# Mutating a nanobody against the toxin RelE

The starting design is a 116-residue nanobody directed at the addiction module toxin RelE from unclassified Candidatus Aminicenantes.

Target sequence (possibly a single domain): MAYSLIWNEGVLKDLKSLDHKTARSLVDSVKSRLAGDPLGLGKPLKGIFKGLYRYRHGDYRVIFALDRADKKVIILYIRHRSEAYRER

Starting nanobody: EVKLVESGGGLVQPGGSLRLSCAASGSDISDWFMGWYRQTPGKQRDLVADIIVGGLAFYGDSVKGRFTISRDNTKNTVYLQMNSLKPEDTAVYYCYGEEAGSPDYWGQGTQVTVSS

Structure prediction before any mutation:
């Protein structure tokens, strides 16, 4: 049961900052895996990000919102593992 | 059956421009990875340009600022606008398309020759 994907403008900016191979691999993984099983592959976030989910792909984390009623995965951010604890 | 057909190649003088087209049939390519590679004899194919999601495009270092990839989903077609052409741009240019998961389709190639 596949969800439709919505790519927020902020995540397009994040993707643009990556090298081509990495950006393509992340987008491929989101389309071919996450969209098919966002509840199984996504991990709920806590704290100020409560209500959002995290999908791990290699050294990167894809932050998304899930609209179960309309079956949409809204891709919000991509962050490198090392950047999760740094300001900017 | 999906087919990719390139057109627009040819002979052009240095500093000139060409626009390559890649028309797709047999499937809607709106959500595909679409792009262009080029190859000279004896060398590996080099990335020229790639659209991976929405309007987000990547370019090879040697063509940045000179080439522009675009997509017209109403015509199921991808374009490569090549400006300020140089002799080192001489190559066979291949359109490719991939639905997520693996590269699936390549065109037959179109020759671009930049020479006086």
């Amino acid at each position: 049961m596949a969800y439709s994907l919505i790519w927020n403008e902020g995540v397009l900016k994040d993707l643009k900052s990556l090298d081509h191979k990495t950006a393509r691999s992340l987008v491929d993984s989101v389309k071919s895996r996450l969209a098919g099983d966002p509840l199984g592959l996504g991990k709920p976030l806590k704290g100020i990000f409560k209500g959002l989910y995290r999908y791990r792909h290699g050294d990167y984390r894809v932050i998304f919102a899930l609209d179960r009623a309309d079956k949409k995965v809204i891709i919000l951010y991509i962050r490198h593992r090392s950047e999760a604890y740094r300001e900017r | 059956e999906v087919k990719l057909v390139e057109s627009g190649g040819g002979l052009v003088q240095p500093g000139g421009s060409l626009r390559l087209s890649c028309a797709a049939s047999g499937s809607d390519i709106s959500d595909w990875f679409m792009g262009w590679y080029r190859q000279t004899p004896g060398k590996q194919r080099d990335l020229v340009a790639d659209i991976i999601v929405g309007g987000l495009a990547f370019y090879g270092d040697s063509v940045k600022g000179r080439f522009t990839i675009s997509r017209d989903n109403t015509k199921n077609t991808v374009y490569l606008q090549m400006n300020s052409l140089k002799p080192e741009d001489t190559a066979v240019y291949y359109c490719y398309g991939e639905e997520a998961g693996s590269p699936d389709y390549w065109g037959q190639g179109t020759q671009v020759t930049v020479s006086s």

Residues are numbered sequentially along each chain, not by an antibody scheme. All structures and binding changes here are computed, and none is confirmed by experiment.

The nanobody sits against a mostly helical surface. In CDR1, Phe33 rests on the target's Arg24, Val27 and Asp28, while Asp31 forms a backbone hydrogen bond to target Lys31. In CDR2, Asp50 engages His20 and Arg24, and Ile52, Val53, Leu56 and Phe58 cover target Trp7, Leu15, Lys16, His20, Ala23, Arg24 and Val27. Framework Leu47 also meets His20. In CDR3, Tyr96 and Glu98 converge on Arg24, Ala100 lies against Asp28 and Lys31, and Gly101 makes a backbone hydrogen bond to Asp28.

Each mutant is built on and compared with the baseline, the best design so far. Mutations always refer to the nanobody.

## p.Phe33Val and p.Gly101Arg

Our model suggests that p.Phe33Val with p.Gly101Arg hinders recognition of the target. The mutant cannot be placed reliably, so its contacts are unknown. Valine may cover too little of target Arg24, Val27 and Asp28, or arginine may disturb the loop backbone that bonds to Asp28. Neither is kept.

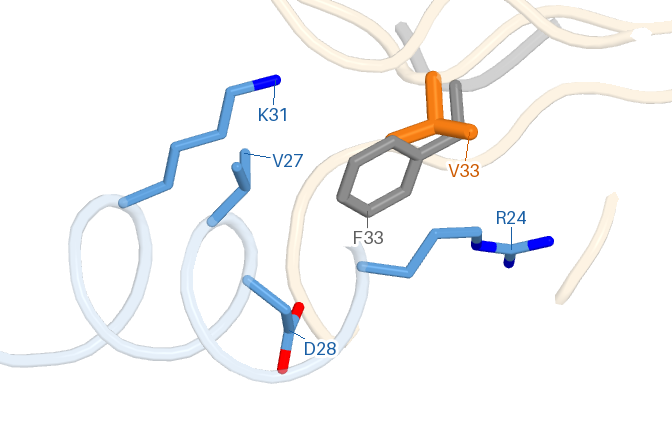
The p.Phe33Val site beside target Arg24, Val27, Asp28 and Lys31, with the old side chain gray, the new one orange and target residues blue. Only one of the repeated predictions is pictured each time, with dashes for its possible hydrogen bonds; the text follows the consensus of the predictions, so the two can differ.

## p.Ala100His

When p.Ala100His is introduced, the predicted complex is about as tight as before. Histidine retains alanine's packing against target Asp28 and Lys31 and hydrogen-bonds to both. Meanwhile, nanobody Ile52 shifts from Ala23 to Val27, and Tyr96 stops packing against Arg24, perhaps offsetting the gain. Ala100 stays.

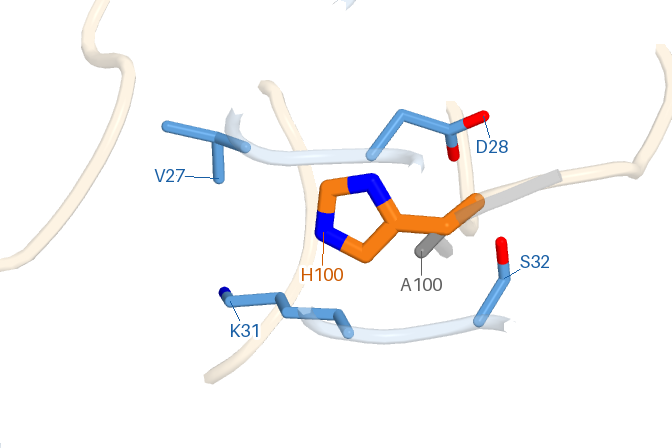
The p.Ala100His site with target Val27, Asp28, Lys31 and Ser32.

## p.Phe33Glu and p.Tyr96Glu

With p.Phe33Glu and p.Tyr96Glu, predicted association deteriorates sharply. No dependable binding mode emerges. Both rings that lay against target Arg24 are gone, and the new carboxylates join nanobody Asp50 and Glu98 near target Asp28. Lost packing and crowded negative charge are plausible causes. The pair is dropped.

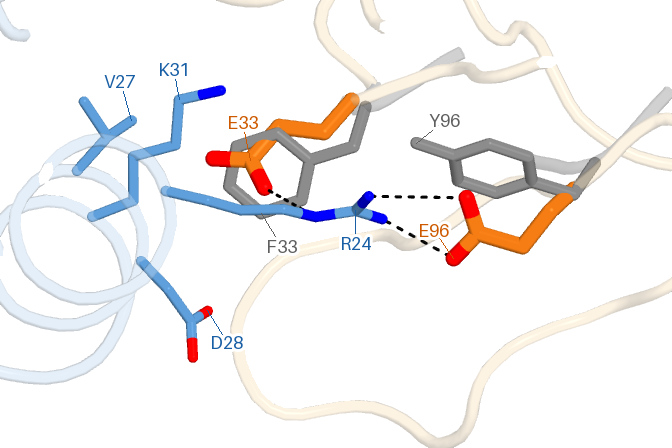
The p.Phe33Glu and p.Tyr96Glu sites with target Arg24, Val27, Asp28 and Lys31.

## p.Asp31Gly and p.Tyr96Lys

Under p.Asp31Gly and p.Tyr96Lys, the interface is expected to weaken. The mutant's position is uncertain. Lysine puts positive charge where tyrosine hydrogen-bonded to target Arg24, and glycine may loosen the backbone that bonds to target Lys31. The baseline stands.

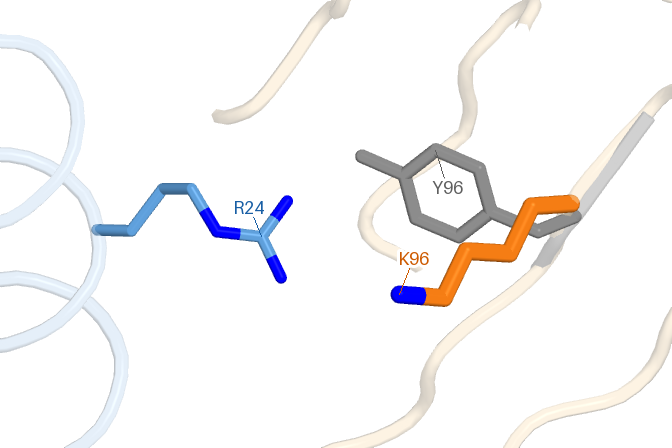
The p.Tyr96Lys site with target Arg24.

## p.Phe58Ser and p.Glu98Lys

Our model suggests that p.Phe58Ser with p.Glu98Lys severely hinders recognition. It finds no convincing placement. Serine lacks the ring that covered target His20 and Ala23, while lysine would turn a salt bridge with Arg24 into repulsion. Both are discarded.

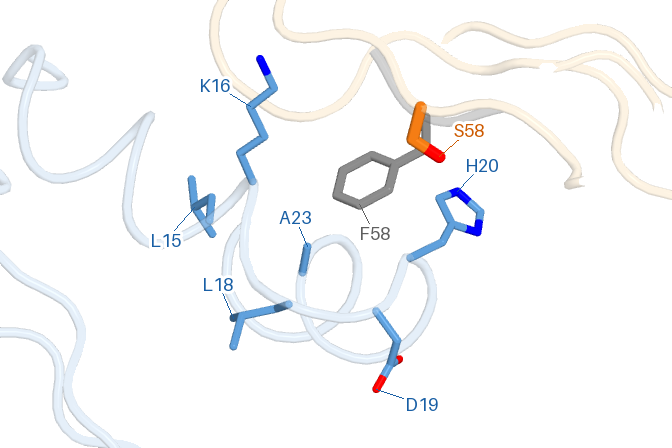
The p.Phe58Ser site, laid onto the baseline's pose, with target Leu15, Lys16, His20, Ala23 and neighbors.

## p.Asp31Trp and p.Leu56Gly

When p.Asp31Trp and p.Leu56Gly are introduced, the predicted complex is much weaker. Its geometry is unresolved. Glycine removes the side chain that lay against target Leu15 and Lys16, and bulky tryptophan may fit poorly near target Lys31. Neither carries forward.

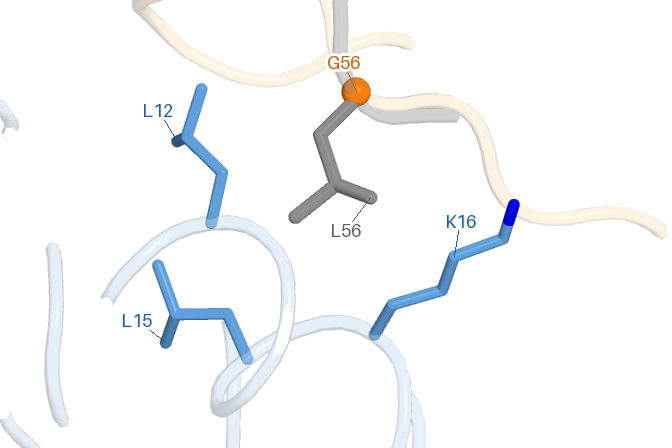
The p.Leu56Gly site, overlaid on the baseline's pose, with target Leu12, Leu15 and Lys16.

## p.Phe33Tyr and p.Asp50Trp

With p.Phe33Tyr and p.Asp50Trp, modelled association falls off steeply. No trustworthy arrangement appears. Tyrosine adds only a hydroxyl, whereas tryptophan replaces a small acid that engaged target His20 and Arg24. That makes position 50 the likelier culprit, though it is not tested alone. The baseline remains.

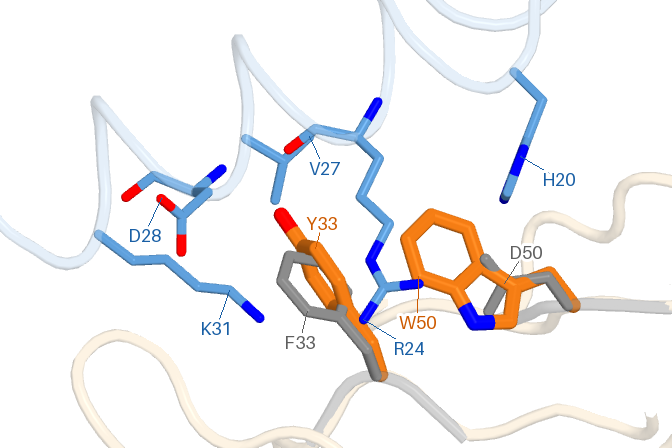
The p.Phe33Tyr and p.Asp50Trp sites, laid onto the baseline's pose, with target His20, Arg24, Val27, Asp28 and Lys31.

## p.Gly54Pro

Under p.Gly54Pro, the interface is predicted to become much stronger. The CDR2 glycine had no persistent contact, and proline only grazes target Trp7 and Leu12. Nearby, nanobody Val53 gains Leu15, and Ile52 trades Ala23 for Val27. These changes seem small for the effect. Because proline restricts its backbone, it may hold the loop in a shape suited to this hydrophobic patch. The mutant becomes the baseline.

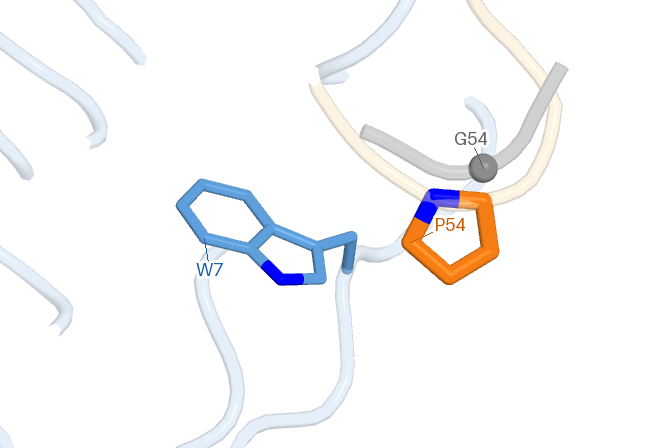
The p.Gly54Pro site with target Trp7.

## p.Met34Val

Our model suggests that p.Met34Val leaves recognition essentially unaffected. Although it follows Phe33 in CDR1, position 34 makes no lasting target contact with either side chain. Met34 stays.

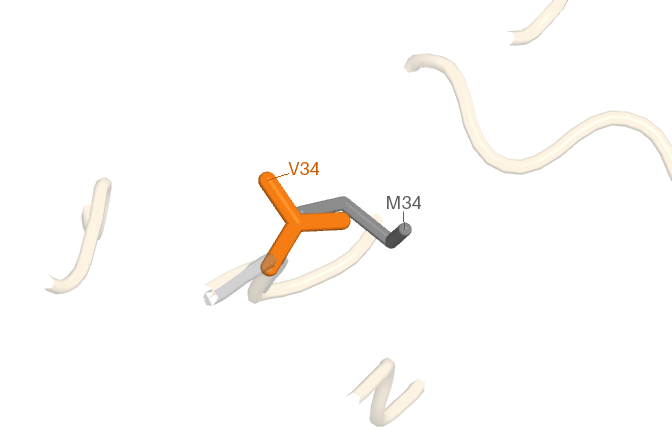
The p.Met34Val site, with no target residue close enough to draw.

## p.Phe33Ile and p.Asp50Ser

When p.Phe33Ile and p.Asp50Ser are introduced, the computed complex is weaker. Isoleucine still meets target Arg24 and Val27 but misses Asp28. Serine preserves the hydrogen bond and packing with His20 but, being neutral, loses the Arg24 salt bridge. Nanobody Tyr37 gains a hydrogen bond to Arg24 and Ile52 reaches His20, apparently without making up the difference. Both mutations are dropped.

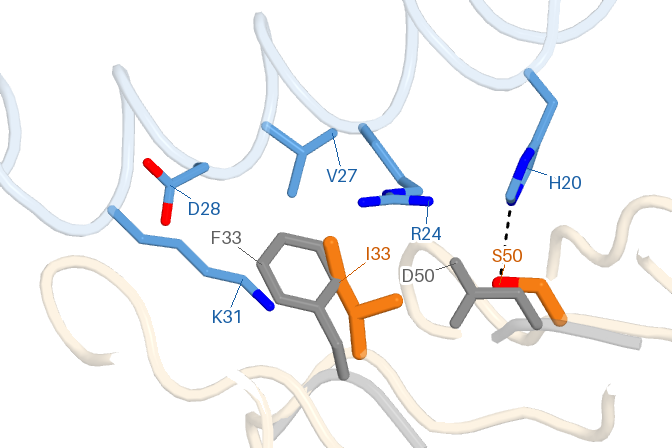
The p.Phe33Ile and p.Asp50Ser sites with target His20, Arg24, Val27, Asp28 and Lys31.

## p.Gly55Ala and p.Phe58Asp

With p.Gly55Ala and p.Phe58Asp, predicted association deteriorates greatly. The mutant has no well-defined placement. Aspartate substitutes a short, charged group for the ring over target His20 and Ala23. Gly55 only brushed target Leu12, but alanine could strain the turn beside Pro54. Neither is retained.

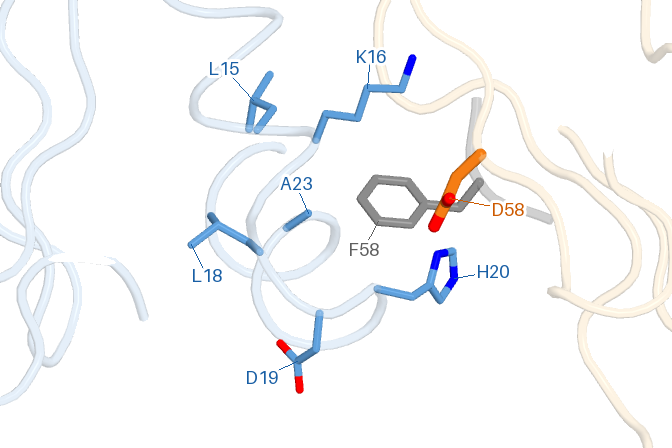
The p.Phe58Asp site with target Leu15, Lys16, His20, Ala23 and neighbors.

## p.Glu98Gln and p.Asp104Glu

Under p.Glu98Gln and p.Asp104Glu, the interface is expected to strengthen. Glu98 formed a salt bridge with target Arg24 but sat close to the negatively charged Asp28. Glutamine hydrogen-bonds to Arg24 without that repulsion. This is a plausible explanation, although position 104, which has no stable target contact before or after, could contribute indirectly. Both enter the baseline.

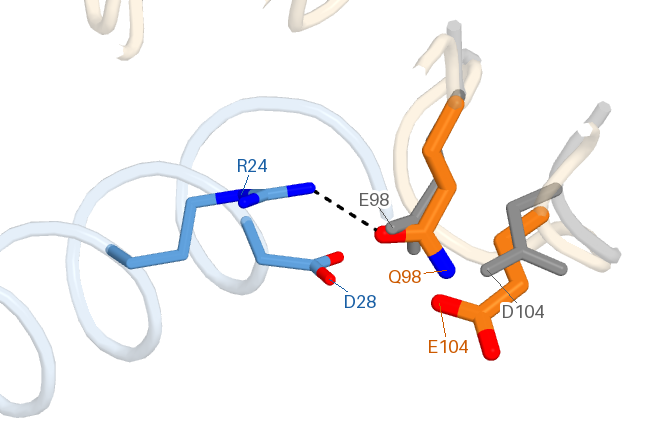
The p.Glu98Gln and p.Asp104Glu sites with target Arg24 and Asp28.

## p.Ile52Leu and p.Phe58Arg

Our model suggests that p.Ile52Leu with p.Phe58Arg strongly hinders recognition. Leucine adds target Ala23 to the Arg24 and Val27 contacts. Arginine gives up Ala23 and hydrogen-bonds to His20, including its backbone. However, nanobody Asp50 loses its packing against His20 and its salt bridge with Arg24, which may cost more than the new bonds supply. The baseline stands.

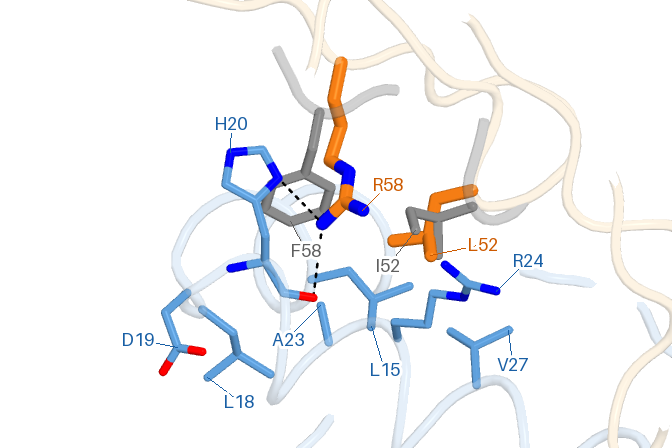
The p.Ile52Leu and p.Phe58Arg sites with target His20, Ala23, Arg24, Val27 and neighbors.

## p.Ile52Val and p.Tyr96Glu

When p.Ile52Val and p.Tyr96Glu are introduced, the predicted complex is tighter. Valine keeps target Val27 but withdraws from Arg24, which nanobody Asp50 now packs against. Glu96 replaces tyrosine's hydrogen bond and packing with a salt bridge to Arg24.

The same p.Tyr96Glu appeared in a much poorer mutant alongside p.Phe33Glu. Here Phe33 is intact and position 98 is neutral, so the acid may be better accommodated. Both mutations join the baseline, their separate contributions unknown.

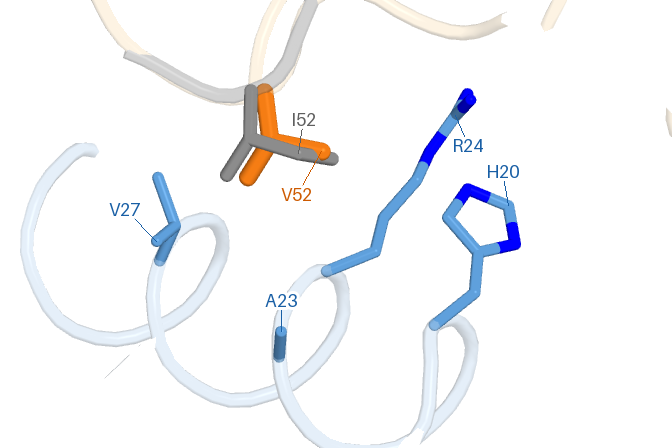
The p.Ile52Val site with target His20, Ala23, Arg24 and Val27.

## p.Asp31Asn

With p.Asp31Asn, modelled association seems to hold. In the current baseline, nanobody Asp31 has a salt bridge to target Lys31 as well as its backbone hydrogen bond. Asparagine keeps only the latter, suggesting that the charge adds little. Asp31 stays.

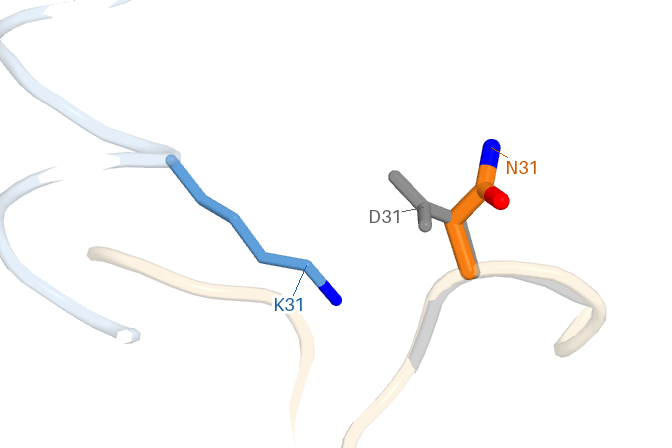
The p.Asp31Asn site with target Lys31.

## p.Val53Ile and p.Phe58Tyr

Under p.Val53Ile and p.Phe58Tyr, the interface is predicted to be about as strong as before. Isoleucine adds target Leu12 to valine's contacts with Trp7, Leu15 and Val27. Tyrosine keeps His20 and Ala23 and hydrogen-bonds to the Leu15 backbone, but loses the Lys16 contact that Phe58 makes in this baseline. The conservative pair is tolerated but not adopted.

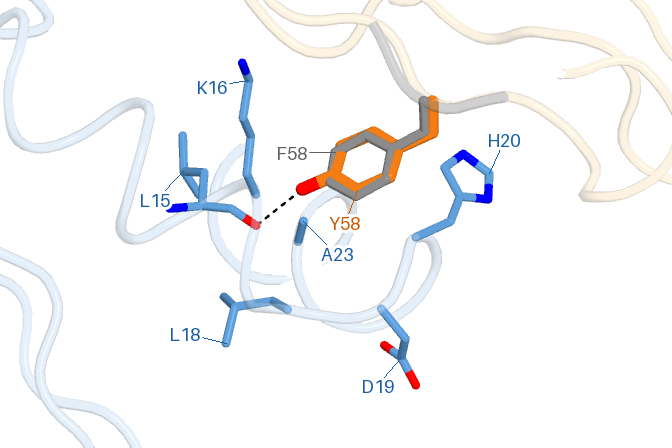
The p.Phe58Tyr site with target Leu15, Lys16, His20, Ala23 and neighbors.

## What this target wants from a binder

The best design carries p.Ile52Val, p.Gly54Pro, p.Tyr96Glu, p.Glu98Gln and p.Asp104Glu. It is predicted to bind far better than the start, with a confidently modelled interface.

Final nanobody: EVKLVESGGGLVQPGGSLRLSCAASGSDISDWFMGWYRQTPGKQRDLVADIVVPGLAFYGDSVKGRFTISRDNTKNTVYLQMNSLKPEDTAVYYCEGQEAGSPEYWGQGTQVTVSS

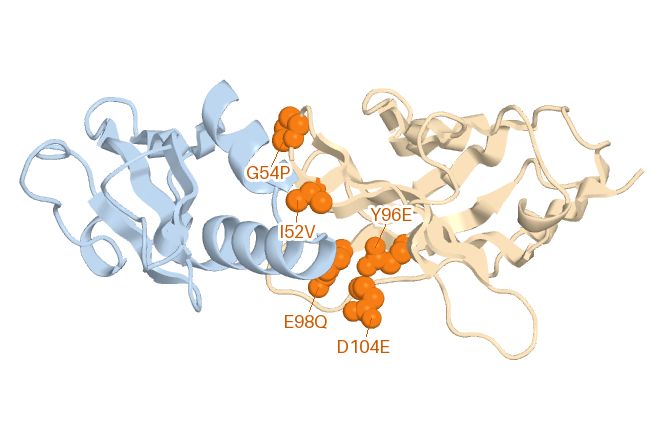
The final complex, with the target pale blue, the nanobody pale orange and side chains differing from the start as orange spheres.

The predictions favor surrounding target Arg24 with acids at nanobody positions 50 and 96, neutral glutamine at 98 and phenylalanine at 33. Asp50 also holds target His20, together with Leu47 and an aromatic ring at 58.

Over target Trp7, Leu15 and Val27, they favor a hydrophobic CDR2, with valine at 52, valine or isoleucine at 53, and leucine at 56. Proline at 54 is the only mutation shown to improve predicted binding on its own. Near target Asp28 and Lys31, nanobody positions 31 and 100 have some freedom, and the backbone hydrogen bonds from 31 and 101 persist.

The predictions argue against positive charge facing Arg24, negative charge beside Asp28, replacing Asp50, and removing the rings at 33 and 58 or the side chain at 56. These cautions come from paired mutations, so each is an inference. Extra hydrogen bonds alone do not ensure better predicted binding, particularly when existing contacts are lost in exchange.